A phenylalanine on a target loop lay against CDR1 and CDR2 of the starting nanobody, while a helical stretch of the target met the framework and CDR3. The target was PTS sugar transporter subunit IIA from Enterococcaceae. All structures, and every verdict on whether binding rose, fell or held, were computed rather than measured.

Target: MRYILIATHSTFASGINESLKLLIGERPEISVIDAYVDESDFTLKMDEFFSEFNSDDEYVVFTDLFGGSVNQKIFSYKNRYEFHLITGFNLPVILEIILYGNQLSISVVEDIIEKCRKELSLVNIESDDTDEENFI

Starting nanobody: EVQLVESGGGLVKPGGSLRLSCAASGFTFSIYDMFWFRQAPGKEREFVSAISKGGITGYADSVKGRFTISRDNAKNSLYLQMNSLRAEDTAVYYCVTEVYSGDSSGVYWGQGTLVTVSS

Computed backbone of the complex, before any changes:
């Protein structure tokens, strides 16, 4: 089974999940954390997400900003749990990870990210026939 | 083999400064995000700072404005400049990364360097 957590500053995570419901239907394996929308400690929601952790299952966590406070807290869970941590996401990478039909090896995750990074583009720009500029 | 070796810790008075270094080897340093964590006696490891492979930085609220993370890809080195040190900064400081390289894949921690802030 593949469990997905989307964790963001404010209601971005909930907004993304509403878009996902429209595009692919309700998915009970998707959890969201809207950090800082109230005084509650969002790390309790992270503890709940991992509360029934099973090494036979796959876990993928998306965070909004590298090095932001949400990303910081989630990276510290890497000491205790095995999961893929993806930051600076776009909607295509979340969709591709949810819908991918086979196991997520590290190489598969890297390939999905590479493909989906290209979806962030200025529309109508000619394709470059080199891949050297696909990130920095 | 992946190695991370911290140095630069020591005893310092409150308000003082230290510069920590982490020498990295056994992987392509320039393509990985790098992290500083710390662990005070009797506490869990906590995030201090991060720097992405592209140079984007992040800081724990408790250290913002006092600590500066940097990297030198030519020297395979990560740094933490710590200014205006306080007693609550006393901890073992760890250099951390997650490497994705076949049999060497995993989360790697250095041995740590002790920082003691005391009168």
């Amino acid at each position: 089974m593949r469990y997905i957590l989307i964790a963001t500053h404010s209601t971005f995570a909930s907004g993304i999940n509403e878009s996902l419901k429209l595009l692919i239907g309700e998915r009970p394996e998707i959890s969201v954390i809207d950090a800082y929308v109230d005084e509650s400690d969002f790390t309790l929601k992270m503890d709940e997400f991992f509360s029934e952790f099973n090494s036979d299952d796959e876990y993928v966590v998306f965070t909004d900003l590298f090095g932001g406070s949400v990303n910081q807290k989630i990276f510290s869970y890497k000491n205790r749990y095995e999961f893929h941590l993806i930051t600076g996401f776009n909607l295509p990478v979340i969709l591709e990870i949810i819908l991918y039909g086979n196991q997520l090896s590290i190489s598969v995750v890297e390939d999905i990210i590479e493909k989906c990074r290209k979806e962030l583009s200025l529309v109508n720009i000619e394709s470059d026939d080199t891949d050297e500029e696909n990130f920095i | 083999e992946v190695q991370l070796v911290e140095s630069g810790g020591g005893l310092v008075k409150p308000g003082g400064s230290l510069r920590l270094s982490c020498a990295a080897s056994g992987f392509t340093f320039s393509i990985y995000d790098m992290f500083w964590f710390r662990q005070a006696p009797g506490k869990e490891r906590e995030f201090v700072s991060a720097i992405s492979k592209g140079g984007i930085t992040g800081y724990a609220d408790s250290v913002k404005g006092r600590f500066t993370i940097s990297r030198d890809n030519a020297k395979n080195s990560l740094y933490l400049q710590m200014n205006s040190l306080r007693a609550e900064d006393t901890a073992v400081y760890y250099c951390v990364t997650e490497v994705y390289s076949g049999d060497s894949s995993g989360v790697y921690w250095g041995q740590g360097t002790l920082v003691t802030v005391s009168s």

Numbering runs sequentially along each chain, not by an antibody scheme. Each variant was made from and compared with the reference, meaning the best design up to that point.

D33N+Y100S changed Asp33 in CDR1, which lay against the target's loop residue Phe66, and Tyr100 in CDR3, which touched target Ile106. The pair was predicted to be harmful. No reliable binding pose emerged, so any explanation is tentative, but serine would offer Ile106 much less surface than a ring.

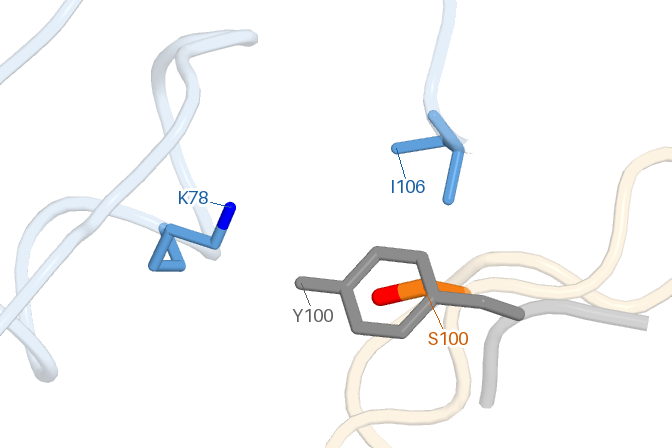
Y100S is shown near target Lys78 and Ile106, with the old side chain gray, the new one orange and target residues blue. These views use one predicted model apiece and draw its polar contacts as dashes; the discussion ignores those that don't recur across predictions.

Y59T replaced a CDR2 tyrosine whose backbone hydrogen-bonded to target Gln72. Affinity was expected to stay about the same, and the reference was kept. Threonine made the same bond, presumably because a main-chain contact has little need of the ring.

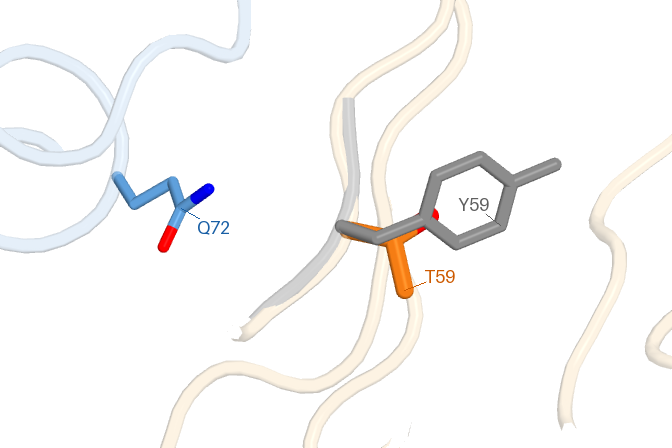
Y59T is shown beside target Gln72.

D33L+Y100M put hydrophobic side chains at the positions touching target Phe66 and Ile106. This variant was predicted to be very harmful, and it could not be placed on the target with confidence. Matching greasy partners was apparently not enough, though the two mutations' effects could not be separated.

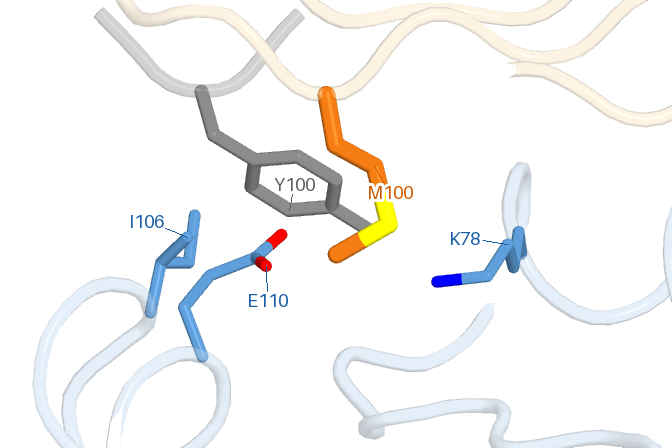
Y100M appears with target Lys78, Ile106 and Glu110.

I56P+Y100D altered Ile56, a CDR2 contact of target Phe66, along with the tyrosine on target Ile106. A large drop in affinity was expected, and the pose was uncertain. Proline may have distorted CDR2, or aspartate may have been a poor neighbour for a nonpolar side chain.

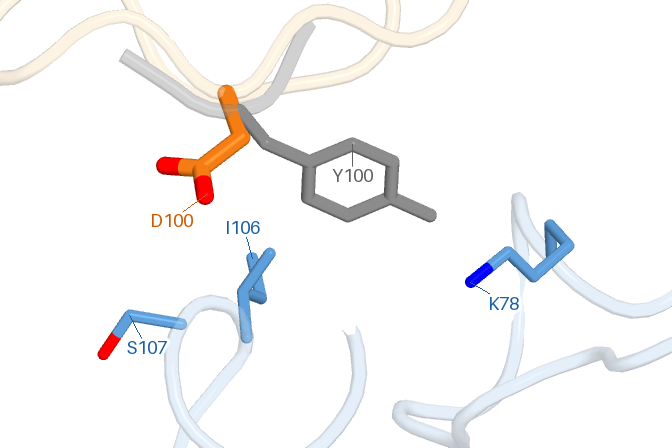
Y100D appears with target Lys78, Ile106 and Ser107.

D33F+F35Y changed CDR1, where Asp33 touched target Phe66 and Phe35 reached both Phe66 and the helical Phe75. The combination was predicted to be very harmful. No dependable model of the complex resulted, but the added bulk could have crowded Phe66.

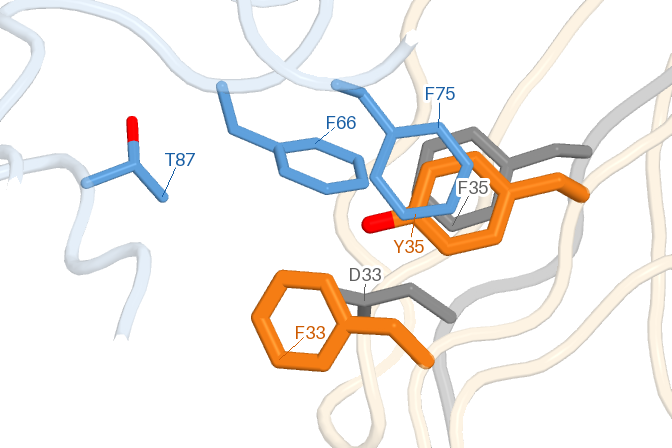
D33F+F35Y is drawn with target Phe66, Phe75 and Thr87.

I51V+V96F shortened a CDR2 residue that only grazed target Phe66 and enlarged a CDR3 valine resting on target Phe75. It was expected to reduce affinity sharply and gave no trustworthy pose. A ring may not fit where Val96 sat, although that mutation was not tried alone.

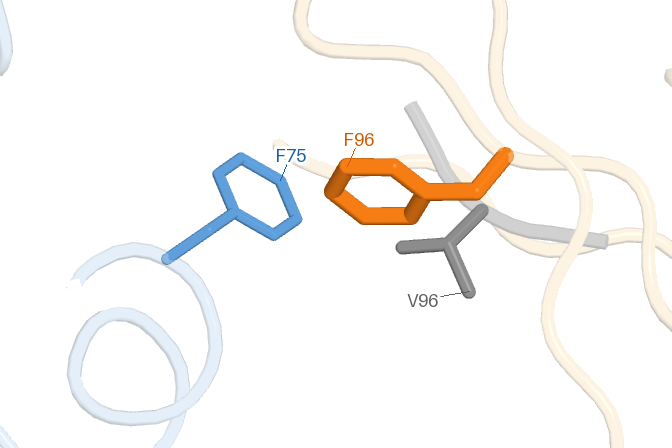
V96F is shown next to target Phe75.

S52L replaced a small CDR2 serine lying against target Phe66. By itself, it was predicted to be very harmful. The binding geometry became uncertain, plausibly because leucine needed more room than was available beside the target's ring.

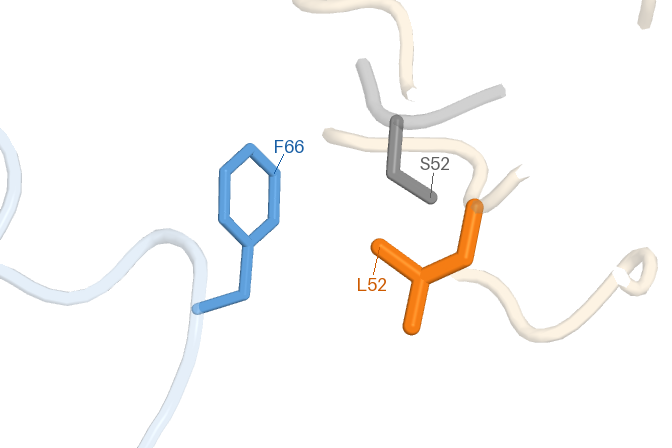
S52L is shown next to target Phe66.

F35V+E98Q removed the ring touching target Phe66 and Phe75 and neutralized Glu98 in CDR3, which formed a salt bridge with target Lys78. Lower affinity was expected. With no convincing pose to inspect, lost aromatic packing and lost charge pairing both remained reasonable explanations.

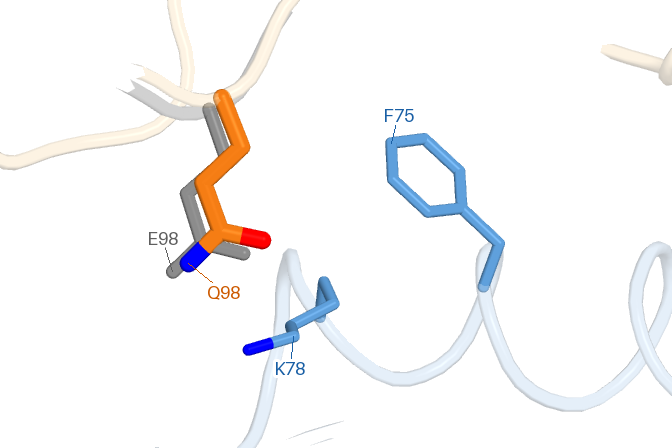
E98Q appears with target Phe75 and Lys78.

F35Y alone added a hydroxyl to the CDR1 ring that contacted target Phe66 and Phe75. It was predicted to be helpful and became the reference. Tyr35 stayed on Phe75 but no longer packed against Phe66, so the contacts did not explain the gain. The result did suggest that the trouble with D33F+F35Y came from Phe33, alone or in combination.

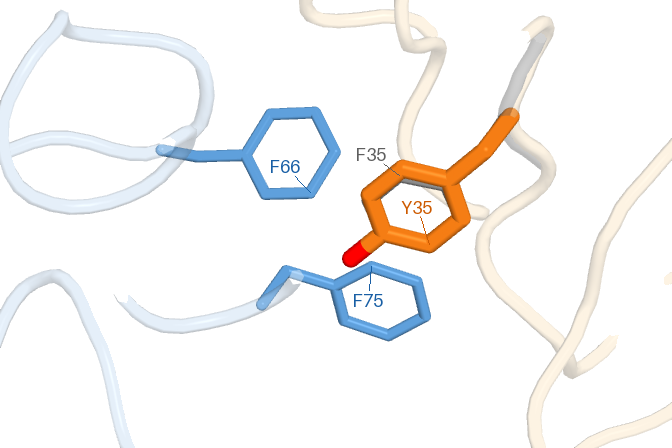
F35Y is drawn with target Phe66 and Phe75.

D33W+V107Y placed large aromatics at Asp33, beside target Phe66, and at CDR3 Val107, which leaned on target Lys78. This was expected to reduce affinity greatly, and the nanobody found no well-defined placement. Every replacement of Asp33 had fared poorly, hinting that aspartate suited the spot, but each had come with another mutation.

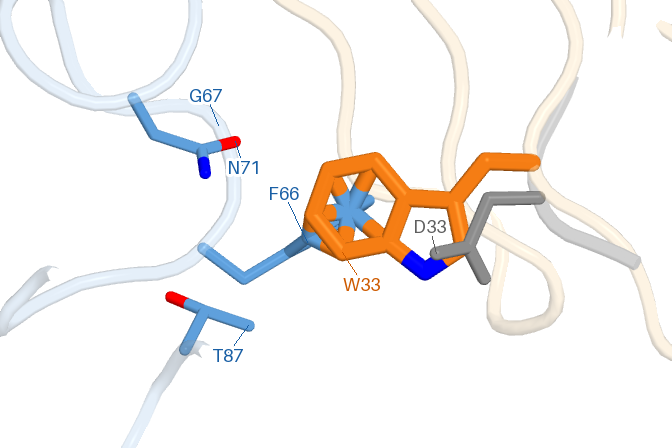
D33W appears with target Phe66, Gly67, Asn71 and Thr87.

S104H+S105Y changed two CDR3 serines that had no consistent contact with the target. The pair was expected to enhance affinity and was carried forward. His104 hydrogen-bonded to target Glu82, while Tyr105 hydrogen-bonded to the target's strand residue His84 and packed against both it and Ile106. The nanobody's Tyr100 also gained a hydrogen bond to target Glu110. The larger side chains probably reached surface that the serines could not, though neither mutation could be credited separately.

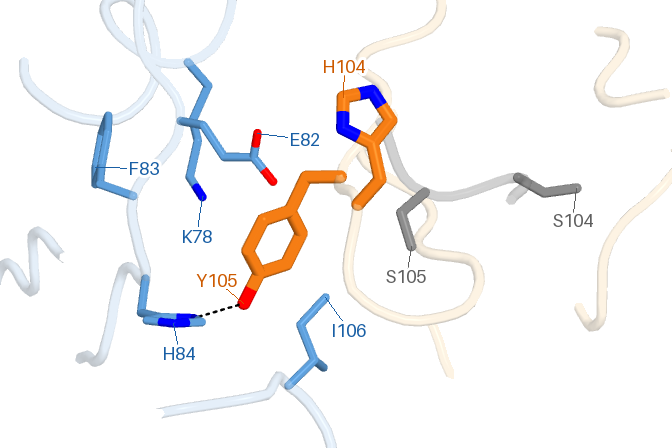
S104H+S105Y is drawn with target Lys78, Glu82, Phe83, His84 and Ile106.

I56L+Y100T changed the isoleucine on target Phe66 and the tyrosine that now engaged target Ile106 and Glu110. It was predicted to be very harmful. Leu56 hardly reached Phe66, and Thr100 kept Ile106 but lost Glu110. The hydrogen bonds from nanobody His104 and Tyr105 also disappeared, as did packing between its Glu98 and target Phe75. These scattered losses suggested that Tyr100 helped hold CDR3 in shape.

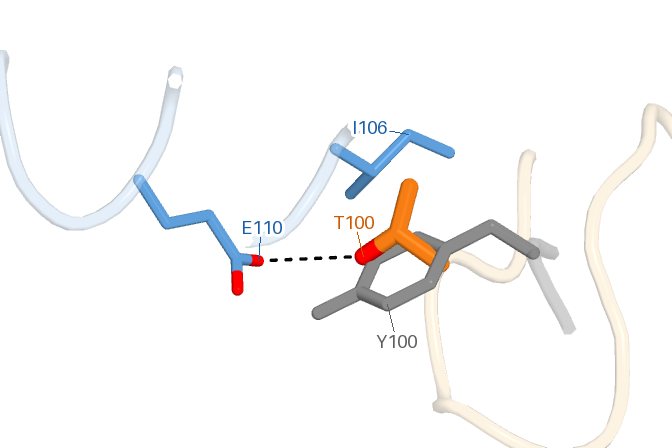
Y100T appears with target Ile106 and Glu110.

I56V+G106N trimmed the CDR2 isoleucine touching target Phe66 and replaced a CDR3 glycine that had no lasting target contact. This variant was expected to enhance affinity greatly and became the reference. Val56 still lay against Phe66, Asn106 made no stable contact, and the neighbouring Tyr105 gained packing against target Glu82. Valine may have fitted more neatly, or replacing a flexible glycine may have steadied CDR3.

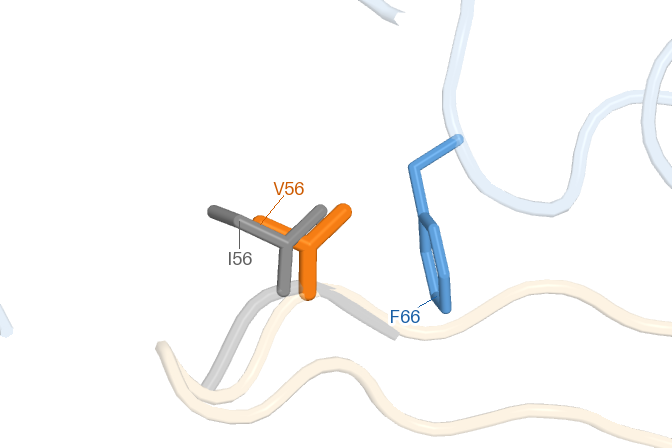
I56V is shown beside target Phe66.

S52W+E98R enlarged the serine next to target Phe66 and reversed the charge of Glu98, which touched target Phe75 and paired with Lys78. The prediction was that this would be very harmful, and no credible pose was obtained. Crowding at position 52 would agree with S52L, and arginine could also have been repelled by the lysine.

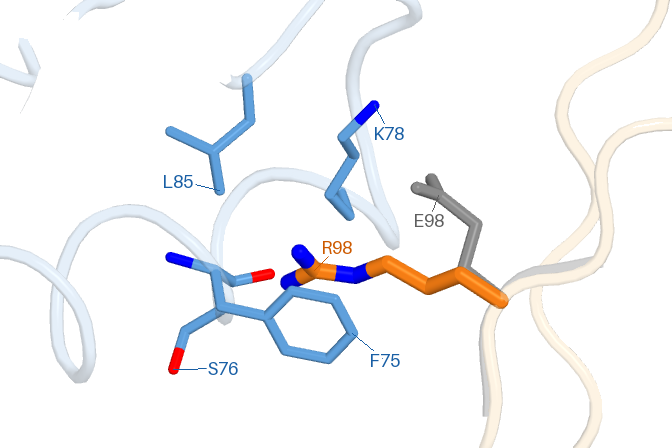
E98R, laid onto the earlier design's pose, appears with target Phe75, Ser76, Lys78 and Leu85.

V56L+E98D lengthened the valine on target Phe66 and shortened the acid contacting target Phe75 and Lys78. It was predicted to be harmless but no improvement, so the reference stood. Asp98 preserved the packing and salt bridge, suggesting that charge mattered more than length. Leu56 again only brushed Phe66, and its tolerance here pointed toward Y100T as the likelier problem in I56L+Y100T.

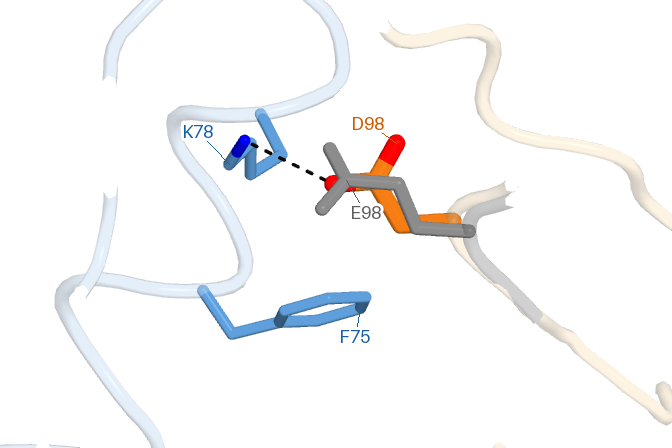
E98D appears with target Phe75 and Lys78.

The best design overall was F35Y+I56V+S104H+S105Y+G106N, which had a confidently modelled interface and was predicted to bind far better than the start.

Final nanobody: EVQLVESGGGLVKPGGSLRLSCAASGFTFSIYDMYWFRQAPGKEREFVSAISKGGVTGYADSVKGRFTISRDNAKNSLYLQMNSLRAEDTAVYYCVTEVYSGDHYNVYWGQGTLVTVSS

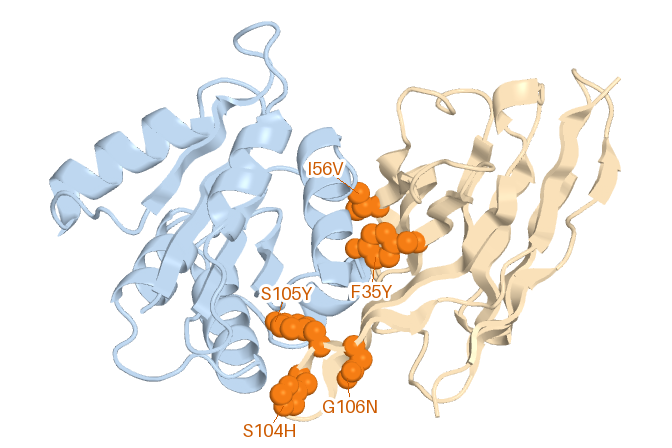
The final complex has the target in pale blue, the nanobody in pale orange and side chains that differ from the start as orange spheres.

Taken together, the predictions favored compact nanobody side chains around target Phe66: Asp33, Ala50, Ser52 and Val56. Against target Phe75, they preferred tyrosine to phenylalanine at nanobody position 35, alongside Phe37. Target Lys78 was matched by an acid at position 98, either glutamate or aspartate, with Val107 packing against it too. Nanobody Phe47 and the backbone at position 59 met target Gln72, and Trp109 hydrogen-bonded to target Asn79, though the framework contacts were never varied.

In CDR3, the predictions favored tyrosines at positions 100 and 105, together covering target Ile106 and the stretch from Glu82 to His84. Nanobody His104 and Asn106 came in with helpful pairs, but neither held a steady contact in the final model. The clearest thing to avoid was bulk at position 52. On the weaker evidence of paired mutations, the predictions also disfavored replacing Tyr100, putting large residues at 33 or 96, and removing the negative charge at 98.